What makes a two-helix binder fit the RecX surface?

The surface to be covered is a run of helices on the regulatory protein RecX from a Saprospiraceae bacterium, a member of a family known for modulating the recombination protein RecA. One part is acidic, the middle is greasy, and the far part mixes a proline, a lysine and more nonpolar side chains. All structures here are computed, and the effect of each sequence change is inferred from how a prediction model judges the interface; nothing is measured.

Target, RecX (possibly one domain of it): MYLSKENLILKLRHYCAYQDRCQSEVEQKLRKLGADEEMEGEVILHLLQEGFLNEERFAKSYARGKFRHLQWGRIKIRAGLQAKKVSEPLLKIAMMEIDENEYRQTLHQLLERDMEHYGDKSKVIQHLLAKGFEYELILESMKTM

Starting binder, 76 residues: SAEKPLRRLRRFFLIQILQLIQVLRASKSFPGAPKEERDEFLKDLIEYIIELREKFFEKVEEAIEEVMKEEEEEEE

Co-folded model of the target and the binder:
């Protein structure tokens, strides 16, 4: 069933207002709603002009959110933003939203918790690498235990 | 005739320009970083702009081919 341009704009405003979105997510949503290439471009341009679609706002929210709520390391956050086709300059700007001192404190707290849980340095390193923390920082944090 | 490919090209260009303006506006906060980080960011920004230029030329070529093909079909 085809939706009118006006109906698509209303749906996509809601989609963007509920949670910050990147252009690739908006494109995917529009395709699921049956939009063709012409309609996709028209709706995206409208959302950009209104400020509902904003890649900078999305990238910053993503980085803050993944760090604060899932305690992801920077490597994993960067990979997630790359998968959503966020540009490299915006990636760098978004990563600056993560305070370096706060990042290192979170890593250290996770290290202590994981050592208590696993009791094995090798398993702790593997787990923190999987969460996207830098190997060199993990080792550095271990030295200060 | 030729208007549809040109409207598509104009829309593509406007989307890219709006995204570029967003990147440039966001970049205003970056000059406070150490010189080495600023140099790396500038390199990334230049590479992004080069990629944008390449996409633009690809879309222009596609639009020209589309316009020329449509005019051939109309003449026959």
């Amino acid at each position: 069933m085809y939706l009118s341009k006006e109906n698509l704009i209303l749906k996509l405003r809601h989609y963007c207002a509920y949670q910050d979105r990147c252009q690739s997510e908006v494109e995917q949503k529009l395709r699921k709603l049956g939009a063709d290439e012409e309609m996709e471009g028209e709706v995206i341009l409208h959302l950009l002009q209104e400020g509902f679609l904003n890649e900078e706002r999305f990238a910053k929210s993503y980085a803050r959110g993944k760090f604060r709520h899932l305690q992801w390391g920077r490597i994993k956050i960067r990979a997630g933003l790359q998968a959503k086709k966020v540009s490299e300059p915006l990636l760098k700007i978004a990563m600056m939203e993560i305070d370096e001192n706060e990042y290192r404190q979170t890593l250290h707290q996770l290290l202590e918790r994981d050592m208590e849980h696993y009791g094995d340095k090798s398993k702790v390193i593997q787990h923190l690498l999987a969460k996207g923390f830098e190997y060199e920082l993990i080792l550095e944090s271990m030295k200060t235990m | 005739s030729a208007e549809k490919p040109l409207r598509r090209l104009r829309r593509f260009f406007l989307i890219q320009i709006l995204q570029l303006i967003q990147v440039l506006r966001a970049s205003k906060s970056f000059p406070g970083a150490p010189k080495e980080e600023r140099d790396e960011f500038l390199k990334d920004l230049i590479e992004y702009i080069i990629e944008l230029r390449e996409k633009f030329f690809e879309k222009v070529e596609e639009a020209i081919e589309e316009v020329m093909k449509e005019e051939e079909e109309e003449e026959e």

On the target, the acidic part is E37, E38 and E42, the greasy middle is I44, L45 and L48, and the far part holds S87, E88, P89, L90, K92, I93 and M96. The binder lays helix 1 along all three, with R11 near the acids, L14 and I15 on the middle, and V23, A26 and F30 further on. Helix 2 adds F41, D44, L45 and Y48 around target P89 and K92. The starting design is the first baseline; a mutated design replaces it only if it is predicted to do better.

What happens when R8->Y and V23->S on helix 1 are combined with L45->V on helix 2? The trio is predicted to destabilize the complex severely, so the baseline stays. Before the change, V23 packs on target P89 and L90, binder L45 also rests on P89, and R8 only grazes E38. Afterwards the model cannot place the binder with confidence, so no new contacts can be read. One possible factor is that V45 is smaller than leucine and fills less space beside P89.

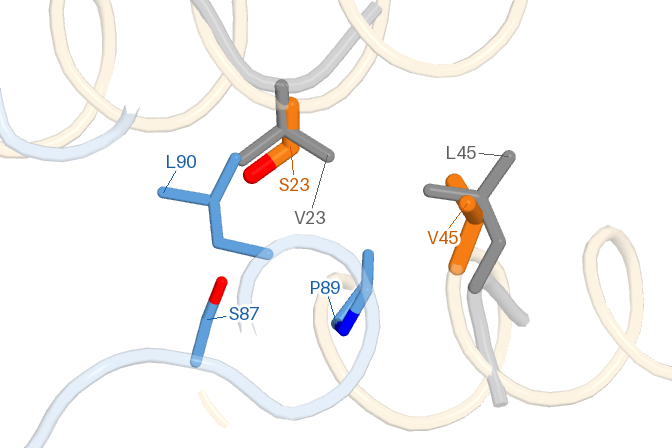
Close-up of V23->S and L45->V, with target residues S87, P89 and L90. Throughout, dashed lines are the polar contacts of just the one model drawn; the text counts only contacts that most of the models share.

Does the helix 1 pair R8->H and I15->M help? Predicted affinity is lower, and the baseline is kept. I15 sits on the greasy middle, touching target I44, L45 and L48. M15 still reaches I44 and L45 and adds G41, but loses L48, while H8 gives up R8's faint touch on E38. Losing a positive charge near that acid may contribute.

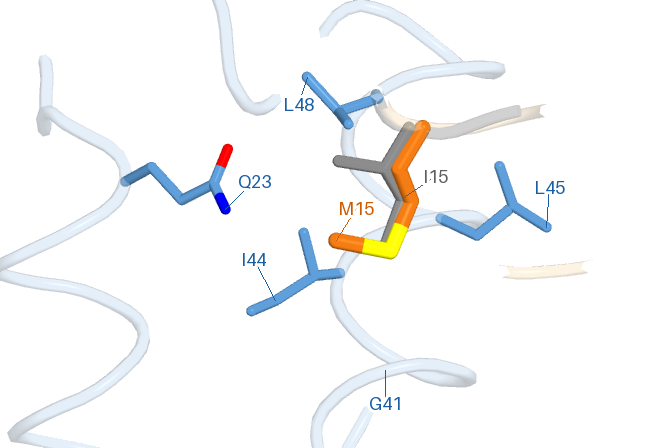
Close-up of I15->M, with target residues Q23, G41, I44, L45 and L48.

Now take I15->L and A26->P on helix 1 with E40->D on helix 2: how does the complex respond? It is predicted to be strongly destabilized, and the baseline does not move. I15 had its greasy contacts, A26 packed on target E56 and I93, and E40 lay at the edge of K92. None of the replacements has a trustworthy position. Proline tends to disrupt helices, so P26 is a likely contributor, though the trial does not isolate it.

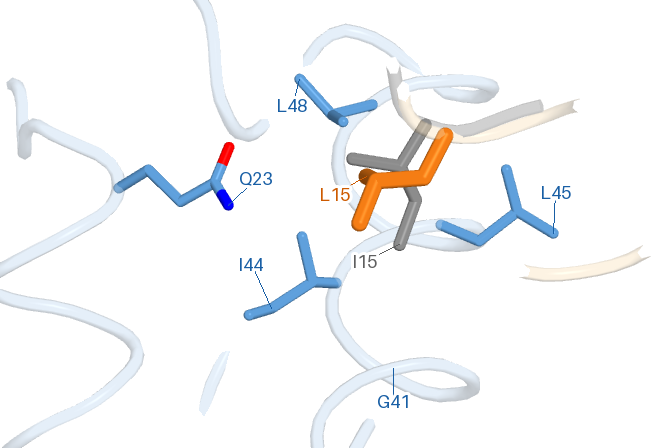
Close-up of I15->L, with target residues Q23, G41, I44, L45 and L48.

Can helix 1 accept L14->E together with V23->F? Predicted affinity is much lower, and the design is dropped. L14 packs on target L45, and V23 on P89 and L90; with both replaced, the binding pose is no longer reliable. E14 would bring a negative charge to a nonpolar neighbor, a plausible part of the problem, but F23 changes at the same time.

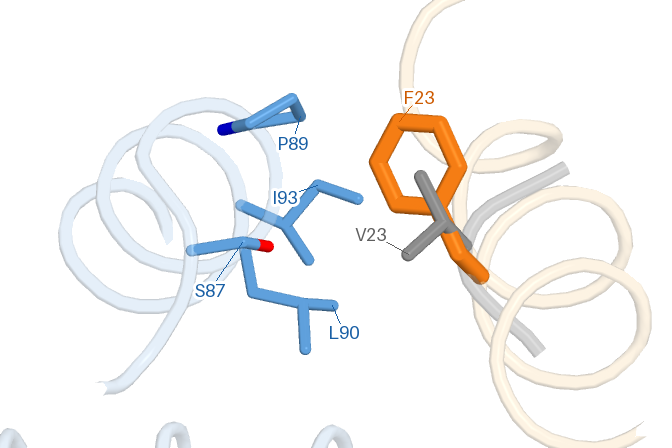
Close-up of V23->F, with target residues S87, P89, L90 and I93.

What if R11->M on helix 1 is paired with Y48->R on helix 2? The pair is predicted to destabilize the complex, leaving the baseline in place. M11 keeps the packing on target E38, G41 and E42 but not R11's salt bridge with E38. Y48 had packed on S87 and P89, whereas R48 only brushes S87. New contacts from L18 to L48 and from Q19 to E55 do not make up the difference. The loss of an aromatic ring beside P89 may matter.

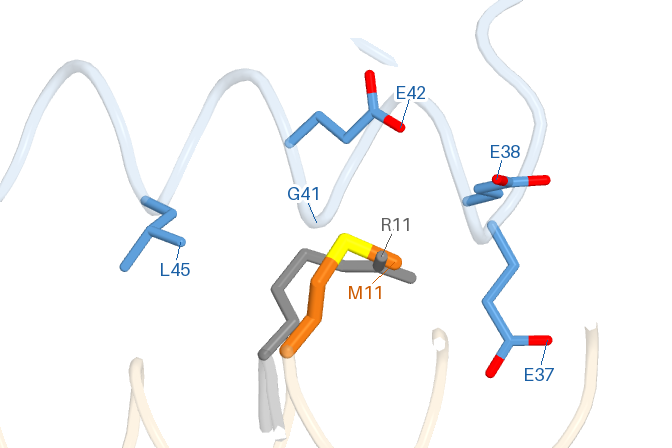
Close-up of R11->M, with target residues E37, E38, G41, E42 and L45.

How does the interface fare when V23->A and L45->A trim one side chain on each helix? Badly: predicted affinity falls a long way, and the baseline remains. Both original residues pack on target P89, and V23 also touches L90. The model offers no dependable placement for the alanines. Their small size probably leaves less nonpolar contact around the proline.

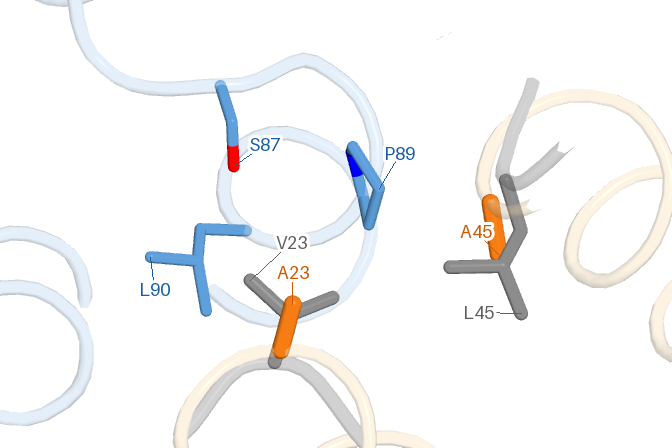
Close-up of V23->A and L45->A, with target residues S87, P89 and L90.

Would I15->Q and A26->S, both on helix 1, be tolerated? No; the complex is predicted to be greatly destabilized, and the baseline holds. I15 covers target I44, L45 and L48, while A26 sits against E56 and I93. After the mutations, the contacts cannot be assigned with confidence. A polar glutamine is a poor match for the greasy middle, which may be one reason.

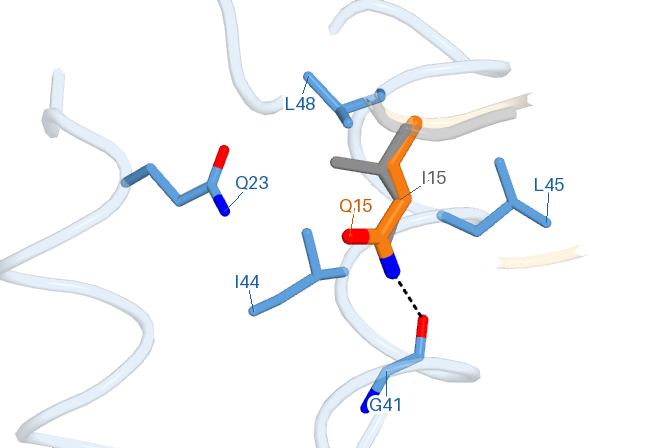
Close-up of I15->Q, with target residues Q23, G41, I44, L45 and L48.

Consider K4->Q and L14->V on helix 1 with Y48->H on helix 2. Is this an improvement? Predicted affinity is lower, so the baseline is unchanged. Yet the listed contacts mostly survive: Q4 still grazes target E38, V14 still packs on L45, and H48 still meets S87 and P89. Q19 even gains E55, while I15 loses I44. Valine's smaller size at position 14 may weaken the packing, but the contacts explain little here.

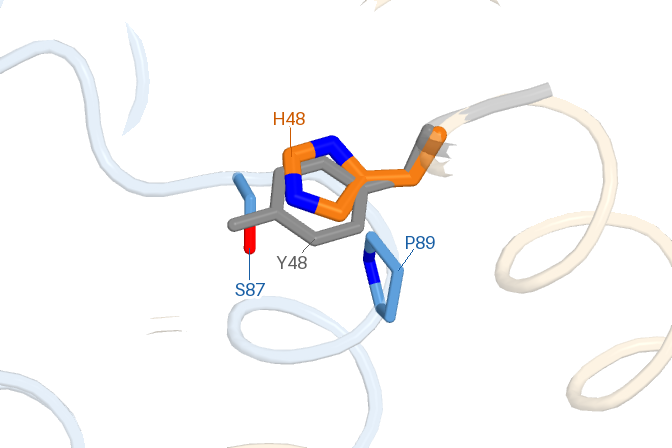
Close-up of Y48->H, with target residues S87 and P89.

What do L14->H on helix 1 and L45->D on helix 2 do together? They are predicted to destabilize the complex, and the baseline survives. H14 still packs on target L45, but D45 scarcely meets P89, where binder L45 had packed. The disturbance spreads: A26 loses I93, and F41 trades P89 for M96. A charged aspartate probably suits the proline less well than leucine does.

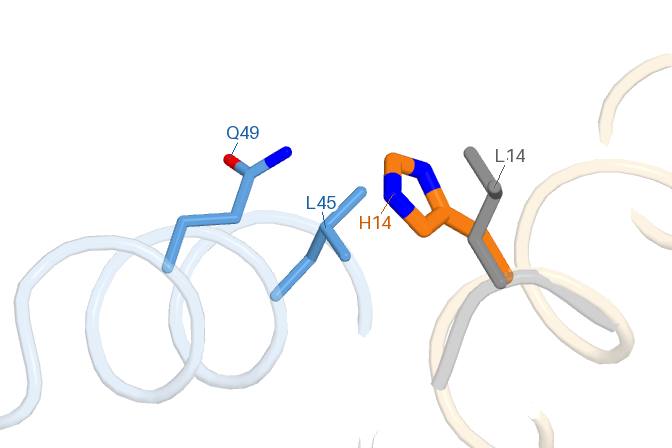
Close-up of L14->H, with target residues L45 and Q49.

Can the interface take Q22->R and A26->V on helix 1 plus L45->K on helix 2? Predicted affinity drops sharply, and the design is set aside. Q22 had a hydrogen bond to target N54 and packed on N54 and E56, A26 touched E56 and I93, and binder L45 lay on P89. The mutated complex has no pose firm enough to interpret. K45 would replace a nonpolar contact with a charge, a possible but unisolated cause.

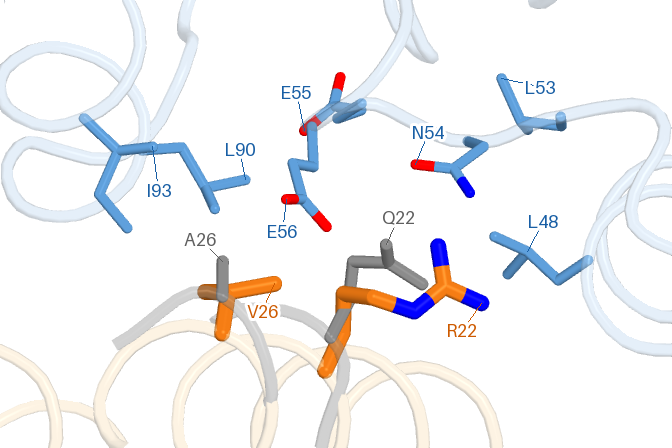
Close-up of Q22->R and A26->V, with target residues L48, L53, N54, E55, E56, L90 and I93.

Suppose F30->Y on helix 1 joins D44->K and L45->N on helix 2. Better or worse? Worse: the complex is predicted to be destabilized, and the baseline carries on. Y30 keeps target M96 and N45 keeps P89, but K44 merely grazes E88 and P89. D44 had packed on E88 and K92 and formed a salt bridge with K92, despite its like charge near E88. Lysine cannot make that pairing and may repel K92. I15 also loses I44.

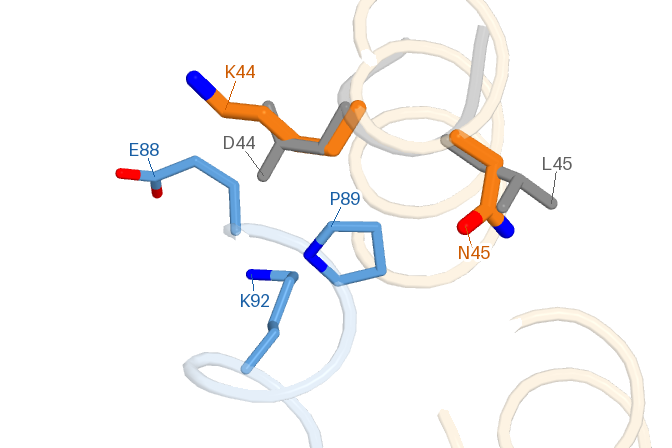
Close-up of D44->K and L45->N, with target residues E88, P89 and K92.

What follows from Q22->T on helix 1 and I64->V on helix 2? The pair is predicted to stabilize the complex, and the design becomes the new baseline. T22 keeps packing on target E56 but gives up the hydrogen bond and packing with N54. Position 64 has no steady target contact before or after. L18 gains L48 and Q19 gains E55, while binder L45 loses P89. The added contacts may help, but they do not fully account for the gain.

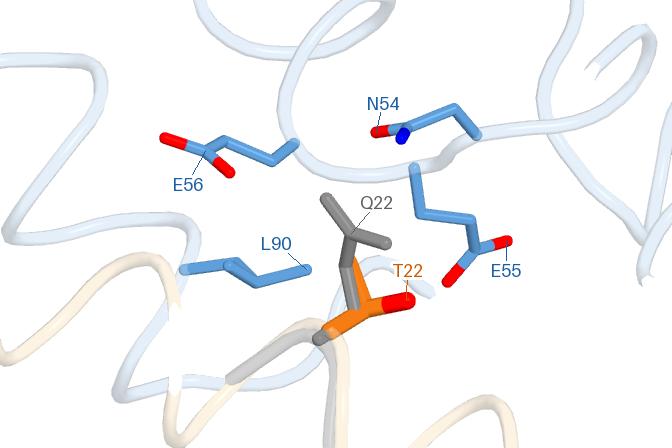
Close-up of Q22->T, with target residues N54, E55, E56 and L90.

On this new baseline, how do L14->Y and S27->E on helix 1 perform? Predicted affinity is lower, so neither is carried forward. Y14 still packs on target L45. S27 had only skimmed I93, and E27 has no steady contact; meanwhile A26 loses I93 and D44 loses its packing on K92. A negative charge near nonpolar I93 may be unhelpful, though Y14 could share the blame.

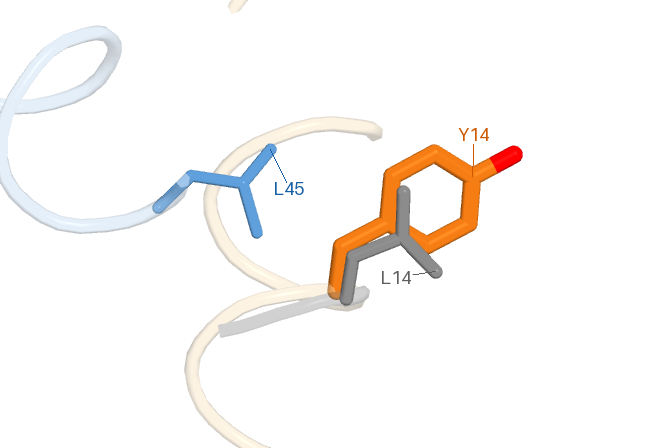
Close-up of L14->Y, with target residue L45.

What if three helix 1 positions change at once, with R8->H, I15->Y and A26->H? The set is predicted to destabilize the complex drastically, and the baseline stands. In this baseline R8 forms a salt bridge with target E38, I15 covers G41, I44, L45 and L48, and A26 touches E56 and I93. None of the new side chains is placed reliably. Tyrosine and histidine are much larger than the residues they replace at 15 and 26, so crowding is one possibility.

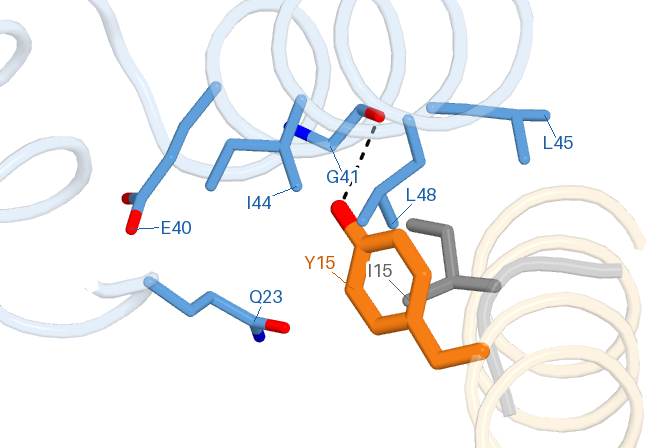
Close-up of I15->Y, with target residues Q23, E40, G41, I44, L45 and L48.

Do S27->T on helix 1 and F41->Y on helix 2 shift the balance? Hardly: predicted affinity is about the same, and the baseline is retained. T27 skims target I93 as S27 did, and Y41 packs on P89, K92 and I93 just like F41. Both swaps are chemically mild, one keeping a hydroxyl and the other an aromatic ring, which fits the flat result.

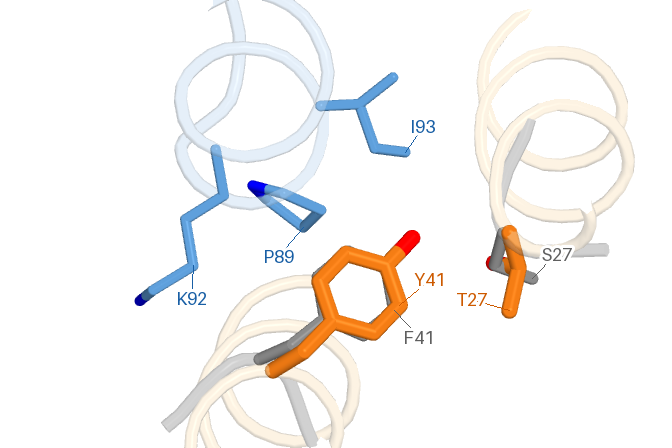
Close-up of F41->Y and S27->T, with target residues P89, K92 and I93.

Next, R11->I on helix 1 is combined with E40->S and D44->A on helix 2. What is the effect? The trio is predicted to stabilize the complex and supplies the next baseline. I11 packs on target G41 and E42 but loses R11's contact with E38 and its salt bridge with E42. S40 gains a hydrogen bond to K92, and A44 keeps its packing on E88, P89 and K92 without D44's salt bridge to K92. Elsewhere, R7 picks up a salt bridge with E38. That new charge pairing may offset part of what R11 gave up; the three mutations cannot be ranked.

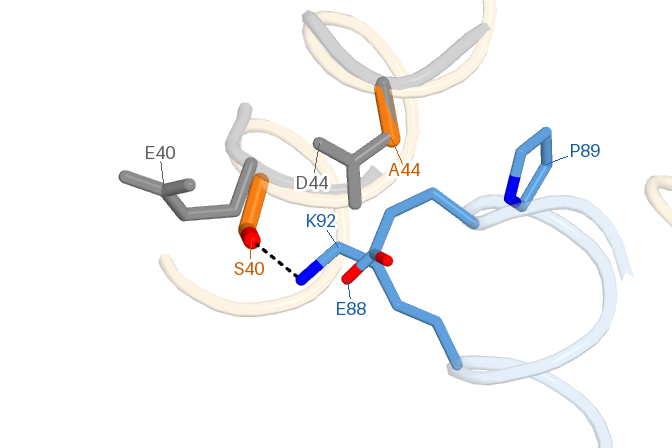
Close-up of D44->A and E40->S, with target residues E88, P89 and K92.

Is anything gained by F30->M on helix 1 and A44->D on helix 2, which restores the starting residue at 44? Predicted affinity barely changes, and the baseline stays. M30 packs on target I93 and M96 as F30 did. D44 regains its salt bridge with K92, but also its like charge near E88. Those opposing effects may roughly cancel.

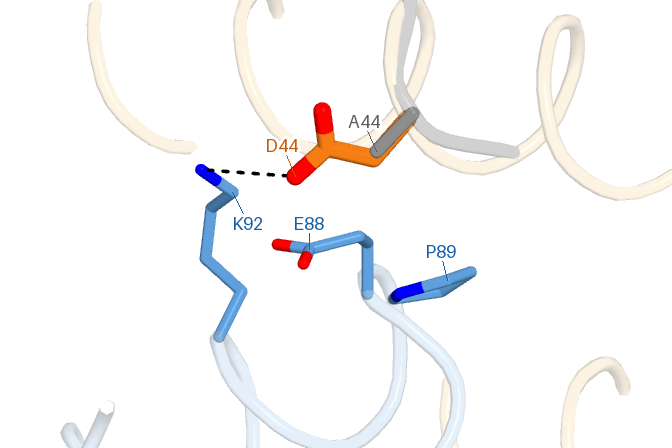
Close-up of A44->D, with target residues E88, P89 and K92.

What about V23->N on helix 1 and A33->R in the loop between the helices? Together they are predicted to stabilize the complex, and both enter the baseline. N23 gives up target P89 but keeps L90 and forms a hydrogen bond to S87. R33 packs on M96, where A33 had no steady contact. Binder L45 regains P89, though A26 loses E56. Asparagine's polar side chain can bond with the serine in a way valine's cannot, a likely but unisolated advantage.

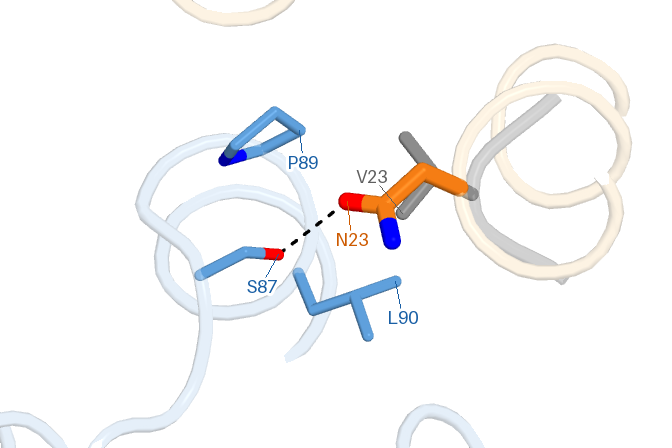
Close-up of V23->N, with target residues S87, P89 and L90.

And F30->L on helix 1 with E54->K on helix 2? Predicted affinity is higher, and the pair is adopted. In this baseline F30 has lost its steady contact, whereas L30 packs on target M96. Position 54 touches nothing steadily before or after. A26 recovers E56, and S29 gains a hydrogen bond to K60. Nonpolar leucine suits nonpolar M96, which may explain part of the gain; what K54 contributes is unclear.

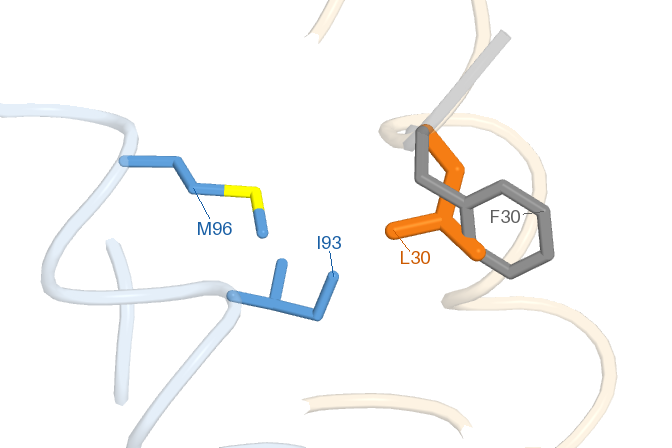
Close-up of F30->L, with target residues I93 and M96.

That last design is the overall best, with a confidently modelled interface and predicted affinity far higher than the start. It carries R11->I, Q22->T, V23->N, F30->L, A33->R, E40->S, D44->A, E54->K and I64->V.

Final binder: SAEKPLRRLRIFFLIQILQLITNLRASKSLPGRPKEERDSFLKALIEYIIELRKKFFEKVEEAVEEVMKEEEEEEE

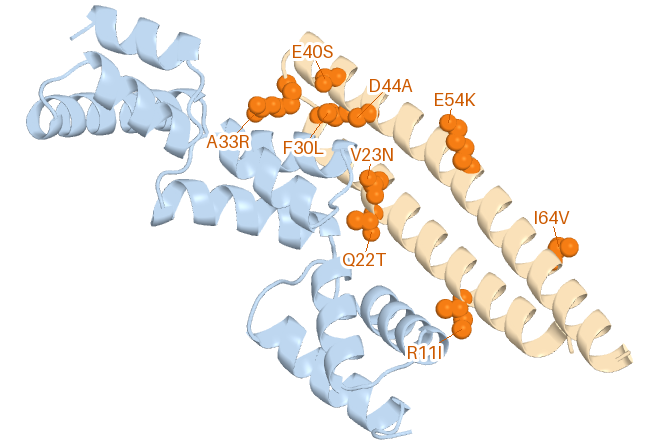
The whole final complex, with the target in pale blue, the binder in pale orange, and side chains that differ from the start as orange spheres.

So what does this target want from a binder? The predictions favor nonpolar side chains over its greasy middle: L14 on target L45, and I15 on I44, L45 and L48, with L18 adding to L48. Every replacement tried at 14 or 15 did worse, though always alongside other mutations. Small A26 also looks worth keeping between E56 and I93, since proline, serine, valine and histidine all appeared in strongly unfavorable combinations.

Around P89, binder L45 and Y48 are the safer choices, and F41 can apparently become tyrosine at little cost. Position 23 favors asparagine, which reaches S87, whereas serine, alanine and phenylalanine all came in failing sets. Near K92, S40 supplies a hydrogen bond; position 44 seems to accept alanine or aspartate, while lysine is best avoided. Leucine at 30 and arginine at 33 both cover M96.

At the acidic end, positive charge is useful, with R7 pairing with E38 and K59 with E37 in the final model, yet position 11 itself can be isoleucine. The main things to avoid are charged or polar residues over the greasy middle, and proline within helix 1. Because mutations were always made in groups, these remain leanings of the predictions, not proven rules for single residues.